A phenylalanine lying on the face of a beta sheet is the landmark of this binding site, which also takes in the sheet's edges and neighbouring helices. The target is a DUF3775 domain-containing protein from Alphaproteobacteria, and the binder is a 64-residue minibinder.

The target sequence is: MAVAESGTVDALGIDPDTGDVMMVIVDDLDWSDPMAHINALQAKIGAYLGFMNTGQLDEAMPEGAGRKRRIAIFQQYEPPGPMMQILDGLGEQLEAFDVAFGYGPLPEGYEQPA

The starting binder is: QRNYLGGIMSEKTRRLVAEFLRAVKNGDDTSSILKETNFKKVDIRPLDEETLEEIKRNFGLFFQ

Modelled complex:
Amino acid sequence: MAVAESGTVDALGIDPDTGDVMMVIVDDLDWSDPMAHINALQAKIGAYLGFMNTGQLDEAMPEGAGRKRRIAIFQQYEPPGPMMQILDGLGEQLEAFDVAFGYGPLPEGYEQPA
Amino acid sequence: QRNYLGGIMSEKTRRLVAEFLRAVKNGDDTSSILKETNFKKVDIRPLDEETLEEIKRNFGLFFQ
């Protein structure tokens, strides 16, 4: 499971339209246990911040050094309204680290085999 | 006020990232996707406790 695996950056790359460094979370959990779900996201976001702040990001992607950073969550299951409010709050906190934040659905077909 | 998907990346970029993520999940060849982007999956080296505590102090809500 991607979001529960806080020891990996699910996708790291440069957004070709903006030049920003993107650190992507695949959120494959449903919302049946919302607090456990938020805790998993928080742990993974914390790991991404550590990856960025310890120099691992620049080591892994030297061409991204000095660029704006962004965390993007690609969600398999749509969050309930109260959880969206919590996610928006996380985004405001990430702005204090100069990290842009967004979330939204995975495109249809992600679960299908090739 | 909301940080919805349409505010964070173009539709084209969103689809390229999702295509990359699907290929990695399925164990498929990502070389054609990598020609258009430089996305990769990366392991994070473990963070020491001092670094984790510093992040917790500065951000309050993060647990590691």
């Amino acid at each position: 499971m991607a979001v529960a695996e806080s020891g990996t950056v699910d996708a790291l790359g440069i957004d070709p339209d903006t030049g920003d460094v993107m650190m992507v979370i695949v959120d494959d959990l449903d919302w049946s246990d919302p607090m456990a779900h938020i805790n998993a996201l928080q742990a993974k976001i914390g790991a991404y911040l550590g990856f960025m702040n310890t120099g691992q990001l620049d080591e892994a992607m030297p061409e991204g050094a000095g660029r704006k950073r962004r965390i993007a969550i690609f969600q398999q299951y749509e969050p309930p309204g109260p959880m969206m409010q919590i996610l928006d709050g996380l985004g405001e906190q990430l702005e204090a680290f100069d990290v842009a934040f967004g979330y939204g659905p995975l495109p249809e077909g992600y679960e299908q085999p090739a | 006020q909301r940080n919805y998907l349409g505010g964070i990346m173009s539709e084209k970029t969103r689809r390229l990232v999702a295509e990359f993520l699907r290929a990695v999940k399925n164990g498929d060849d990502t070389s054609s996707i990598l020609k258009e982007t430089n996305f990769k999956k990366v392991d994070i080296r473990p963070l020491d406790e001092e670094t984790l505590e510093e992040i917790k102090r500065n951000f309050g809500l993060f647990f590691q």

Every structure and every effect on binding here is computed, not measured. Each candidate is built from the best design so far, called the parent, and compared with it.

What happens on changing binder leucine 61 to isoleucine and phenylalanine 62 to lysine? The candidate ranks better and becomes the parent. In this loop, Leu61 touches target Gln93 and hydrogen bonds through its backbone to Gln42, whereas isoleucine rests against Gln42 and Gly46. Lysine gives up the ring's contacts with target Gln42 and Ile45 and only grazes Ala43. These contacts do not readily explain the gain.

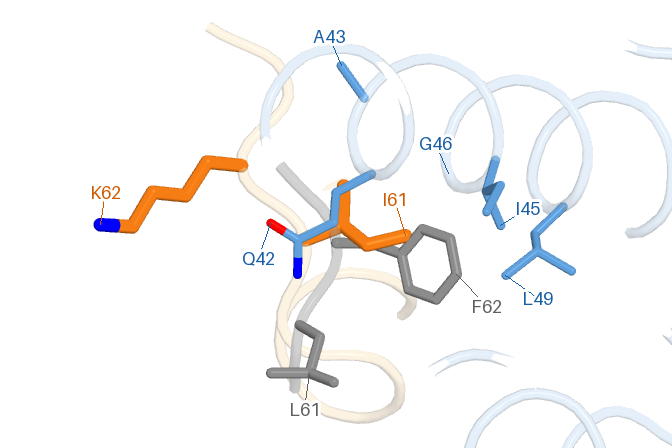
Leucine 61 to isoleucine and phenylalanine 62 to lysine near target Gln42 and Gly46, with old side chains overlaid in gray, new ones in orange and target residues in blue. Dashes in these pictures mark polar contacts in a single prediction; the discussion ignores those that don't recur across predictions.

How about threonine 13 to serine and valine 17 to alanine, in the binder's first helix? Computed binding goes up, and both replacements carry forward. Serine stays against target Asp15 without threonine's hydrogen bond, while alanine keeps target Phe74 and leaves Val24. Binder Ser10 now hydrogen bonds to that aspartate, so smaller side chains may let the start of the helix settle differently.

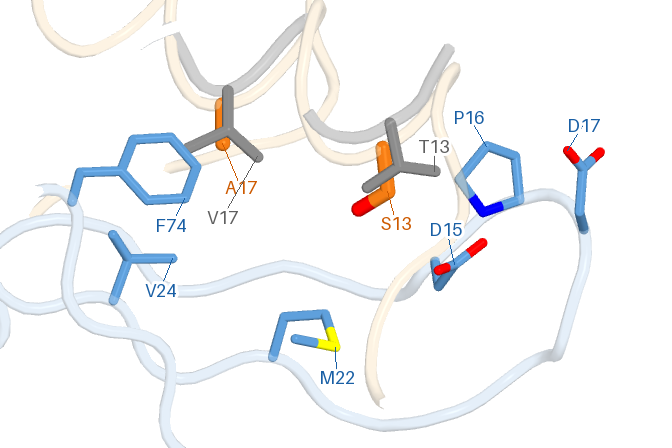
Threonine 13 to serine and valine 17 to alanine, with target Asp15, Val24 and Phe74.

What comes of changing binder phenylalanine 20 to leucine and phenylalanine 39 to isoleucine? This candidate is far inferior by the score. On the first helix, leucine hardly reaches target Ala11, which Phe20 touches. In the loop beyond, Phe39 covers target Ala11, Leu12, Gly13 and Met22, but isoleucine retains only Ala11. Flat rings probably cover this stretch of sheet better than smaller, branched side chains.

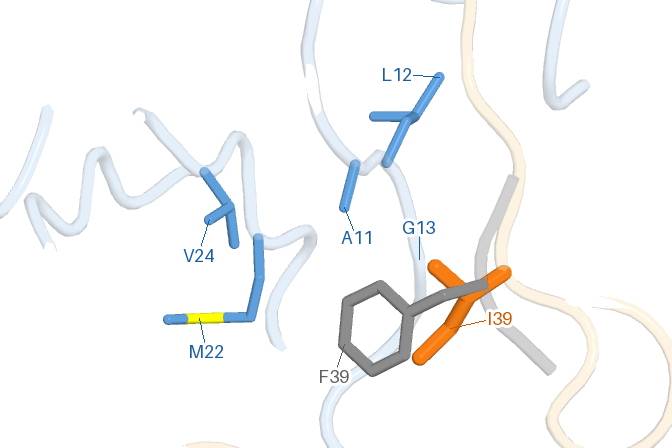
Phenylalanine 39 to isoleucine, beside target Ala11, Leu12, Gly13 and Met22.

How does the binder take isoleucine 8 to lysine, leucine 21 to alanine and phenylalanine 59 to tryptophan? It ranks far worse. Lysine loses the loop's nonpolar contacts with target Ala72, Ala100 and Phe101, and alanine on the helix keeps target Phe74 but not Asp10, Ala11 or Val26. Tryptophan preserves its predecessor's contacts, which casts suspicion on the other two replacements without isolating either.

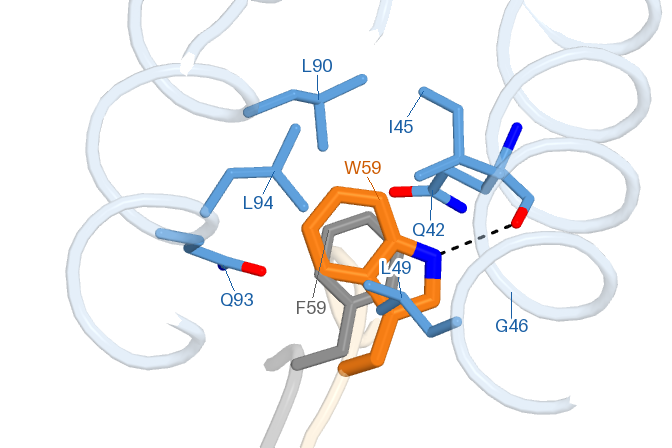
Phenylalanine 59 to tryptophan, among target Gln42, Ile45, Leu49 and Leu94.

And binder leucine 21 to methionine with phenylalanine 39 to tryptophan? Computed binding drops sharply. Methionine trades target Asp10 and Ala11 for Leu106, while tryptophan keeps everything Phe39 touches and adds target Val24. A few contacts fade elsewhere, but little here accounts for so large a fall.

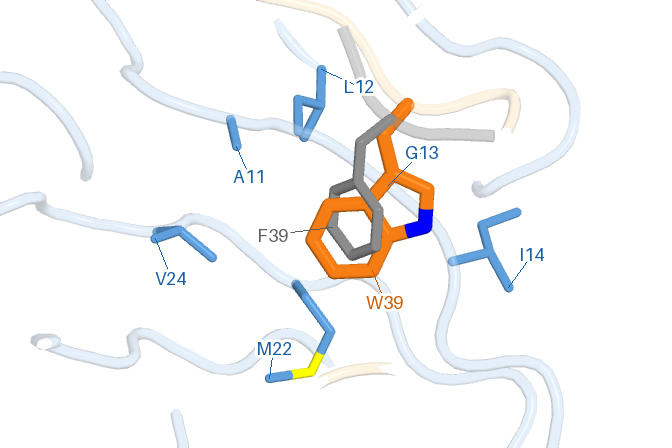
Phenylalanine 39 to tryptophan, with target Ala11, Met22 and Val24.

What follows from binder asparagine 3 to methionine, lysine 12 to tyrosine and threonine 51 to glutamine? The candidate is less likely to bind, by the model, and its pose shifts. In the opening loop, Asn3 hydrogen bonds to target Asp88 and pairs backbones with Tyr103, but methionine finds no lasting partner. The new tyrosine spreads across target Asp15, Pro16 and Asp17, and glutamine keeps target Thr54. Losing the loop's anchor is a plausible cost.

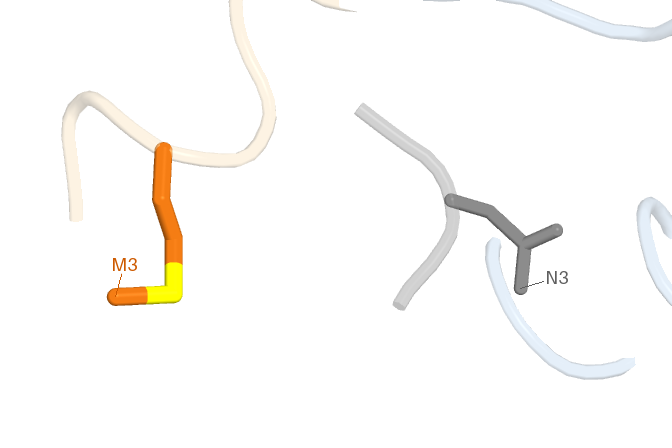
Asparagine 3 to methionine, with the old binder laid onto the new pose and no target residue near enough to draw.

What about binder asparagine 3 to tyrosine alongside phenylalanine 39 to valine? The pair ranks far worse. Tyrosine finds a broad surface including target Gln75, Pro79 and Met84, but binder positions 3 and 5 both lose their backbone pairing with target Tyr103. Valine merely brushes the strand that Phe39 covers. The added surface apparently cannot repay these losses.

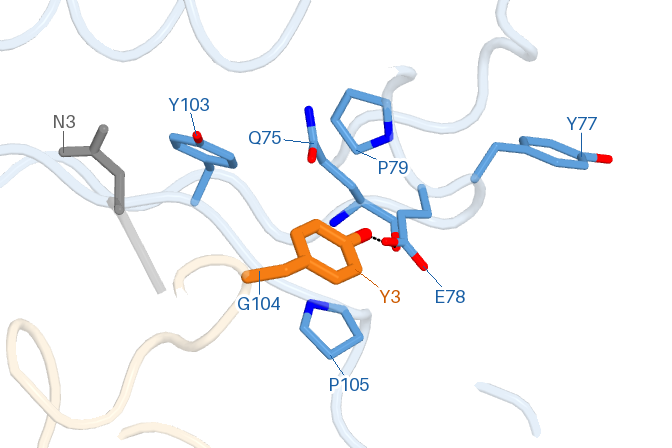
Asparagine 3 to tyrosine, overlaid near target Gln75, Pro79 and Tyr103.

Where do binder leucine 5 to methionine and lysine 41 to isoleucine lead? Computed binding goes down. Methionine lies against the same target residues as leucine, including Ala72 and Phe74, yet the backbone hydrogen bond to Tyr103 disappears. On the binder's strand, isoleucine only skims target Thr8, where lysine rests. Either loosening could matter.

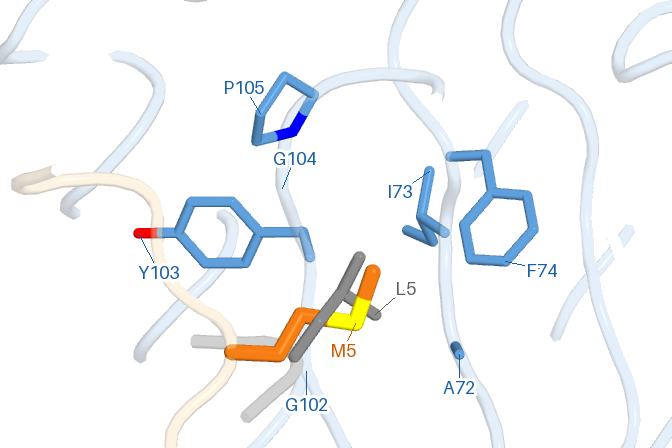
Leucine 5 to methionine, next to target Ala72, Phe74 and Tyr103.

How do isoleucine 8 to valine and phenylalanine 59 to tyrosine fare in the binder's loops? They are far inferior by the score. The shorter valine loses target Ala72. Phe59 sits between target helices, touching Gln42, Ile45, Leu49, Leu90, Gln93, Leu94 and Phe97, whereas tyrosine keeps only Leu49 and Phe97 and hydrogen bonds to Asn53. Its hydroxyl may draw the ring out of this largely oily groove toward a polar partner.

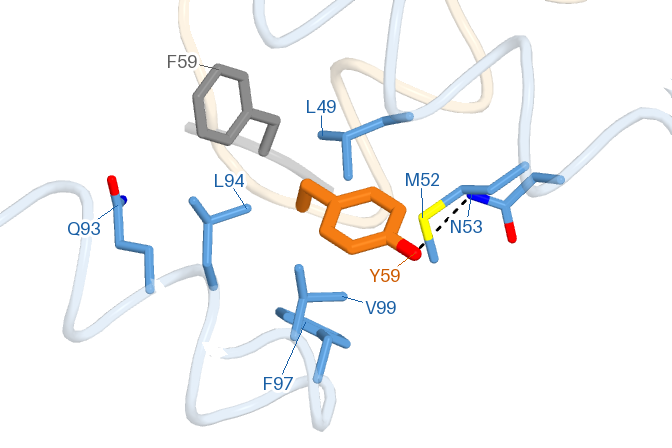
Phenylalanine 59 to tyrosine, with target Leu49, Asn53 and Phe97.

What is the effect of binder isoleucine 44 to alanine and glycine 60 to alanine? The candidate ranks worse. Just past the binder's strand, Ala44 keeps the backbone bond to target Gly7 and the contact with Phe51, but no longer reaches Thr8, Val9, Ala47 or Tyr48. Position 60 scarcely meets the target either way, so lost nonpolar burial is the likelier cause, though replacing glycine can also strain a loop.

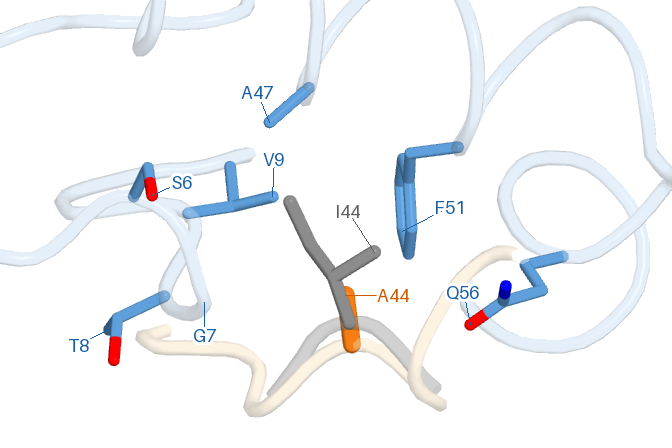
Isoleucine 44 to alanine, near target Gly7, Val9, Ala47 and Phe51.

What do binder lysine 40 to glutamine and leucine 47 to isoleucine bring? Computed binding is about level, and the parent stays. Glutamine preserves the strand's backbone pairing with target Leu12 while dropping a hydrogen bond to Ala60. Isoleucine keeps target Gly50 and adds Ala47. Both positions seem tolerant, unless opposing effects cancel.

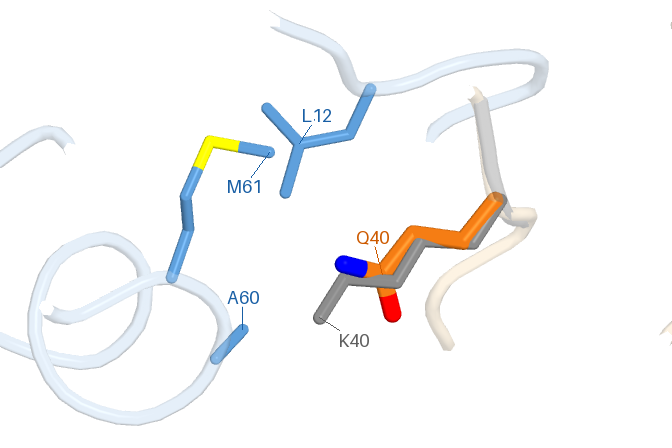
Lysine 40 to glutamine, beside target Leu12, Ala60 and Met61.

How does the binder respond to glycine 7 to lysine, lysine 12 to arginine and asparagine 38 to lysine? It is superior by the score, and all three pass into the new parent. On the first helix, arginine keeps the contact with target Pro16 and adds a salt bridge to Asp17. In the loops, Lys7 has no settled target partner and Lys38 makes only glancing contact. The charge pair is the most visible explanation, though it is not tested alone.

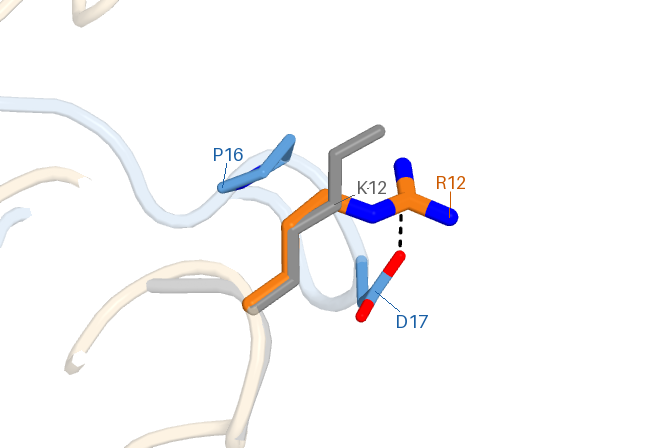
Lysine 12 to arginine, with target Pro16 and Asp17.

What of binder glutamine 1 to methionine and alanine 18 to glutamine? This candidate is much less likely to bind, by the model. Methionine loses a hydrogen bond to the backbone of target Tyr103. Ala18, on the helix, nestles against target Pro107, Gly109 and Tyr110, while glutamine touches Leu106 instead. That target loop may have room only for a small side chain.

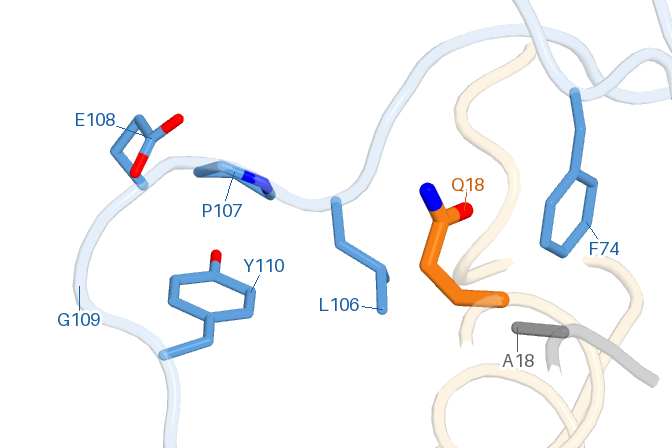
Alanine 18 to glutamine, near target Leu106, Pro107 and Tyr110.

What results from binder lysine 41 to threonine with phenylalanine 59 to tyrosine? Computed binding falls. Threonine exchanges target Thr8 for Asp10, hydrogen bonding to its backbone. Tyrosine again bonds to target Asn53 and lets go of Ile45 and Leu90, among others. The new polar contacts do not appear to make up for the lost ones.

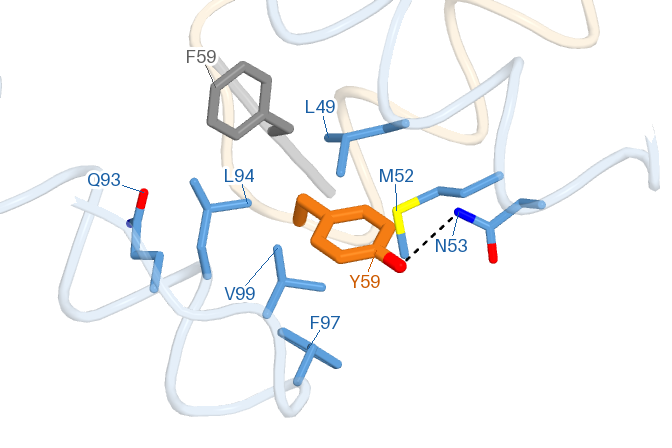
Phenylalanine 59 to tyrosine, among target Leu49, Asn53, Leu94 and Phe97.

How do arginine 12 to valine and phenylalanine 20 to histidine play out on the binder's first helix? They rank far worse. Valine still touches target Pro16 but cannot form the salt bridge with Asp17, and the more polar histidine meets target Val26 instead of Ala11. Hydrogen bonds from binder Gln1 and Asn3 also vanish, so the cost may be spread widely.

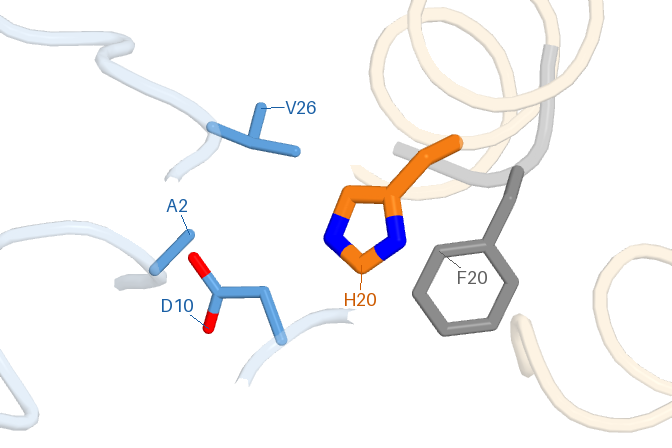
Phenylalanine 20 to histidine, overlaid near target Asp10 and Val26.

What if binder arginine 2 to proline accompanies phenylalanine 59 to tyrosine? The result is inferior by the score. Proline removes the opening loop's salt bridge to target Glu92, and tyrosine gains target Asn53 at the expense of Ile45, Leu90 and Leu94. Both ends of the binder give something up.

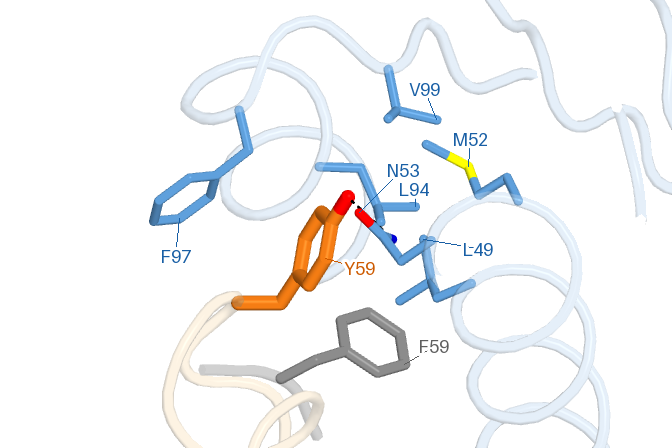
Phenylalanine 59 to tyrosine, overlaid beside target Leu49, Asn53 and Phe97.

How do binder isoleucine 8 to valine and phenylalanine 59 to tyrosine behave in the parent that now carries Arg12? The candidate ranks worse, a plain loss where the earlier parent suffers a large one. Valine once more falls short of target Ala72, and tyrosine leaves much of the groove for target Asn53, suggesting the same weaknesses in both backgrounds.

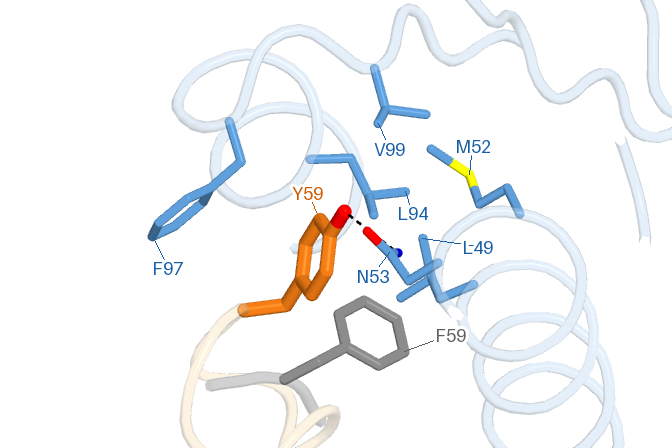
Phenylalanine 59 to tyrosine, superimposed with target Asn53, Leu94 and Phe97 in view.

And binder arginine 14 to isoleucine together with phenylalanine 59 to tyrosine? It is less likely to bind, by the model. Isoleucine preserves the helix's contact with target Pro107, though binder Gln1 and Asn3 lose hydrogen bonds. Tyrosine repeats its move toward target Asn53. It never appears alone, but its losses with different companions suggest that the hydroxyl suits this groove poorly.

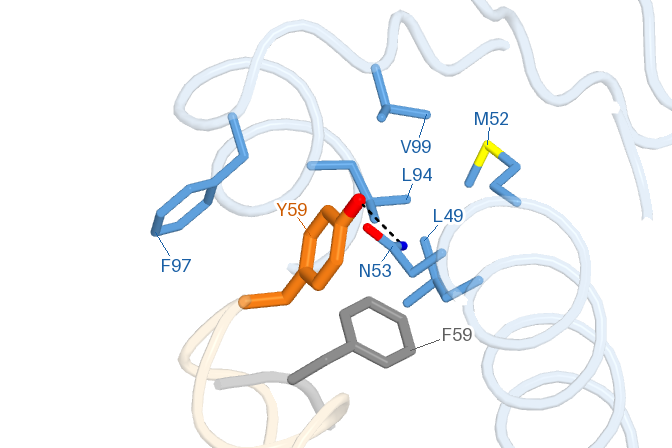
Phenylalanine 59 to tyrosine, overlaid among target Leu49, Met52, Asn53 and Phe97.

The best design overall is the parent that introduces Arg12. It ranks far better than the start, has a confidently predicted interface, and carries the replacements Lys7, Arg12, Ser13, Ala17, Lys38, Ile61 and Lys62.

Its sequence is: QRNYLGKIMSERSRRLAAEFLRAVKNGDDTSSILKETKFKKVDIRPLDEETLEEIKRNFGIKFQ

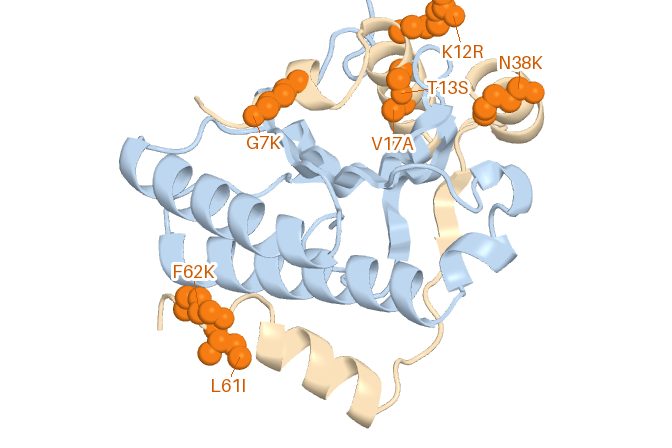
The final complex, with the target in pale blue, the binder in pale orange and side chains that differ from the start as orange spheres.

For this target, the predictions favor closely fitted nonpolar side chains, although replacements made in groups leave each position's role an inference. On the binder, that means phenylalanine at 59 for the groove between the target's helices, phenylalanines at 20 and 39 around target Ala11, Leu5, Ile8 and Leu21 across the sheet bearing target Phe74, and Ile44 against target Val9 and Phe51. Small side chains suit binder positions 13, 17 and 18.

They also favor backbone pairing, from binder Asn3 and Leu5 to target Tyr103 and from binder positions 40, 42 and 44 to target Leu12, Val9 and Gly7. Binder arginines at 2, 12 and 45 meet target Glu92, Asp17 and Glu59. The changes to avoid, by the model, are shrinking or enlarging the nonpolar anchors, adding a hydroxyl at 59, putting bulk at 18, and giving up backbone pairing for extra side-chain contact.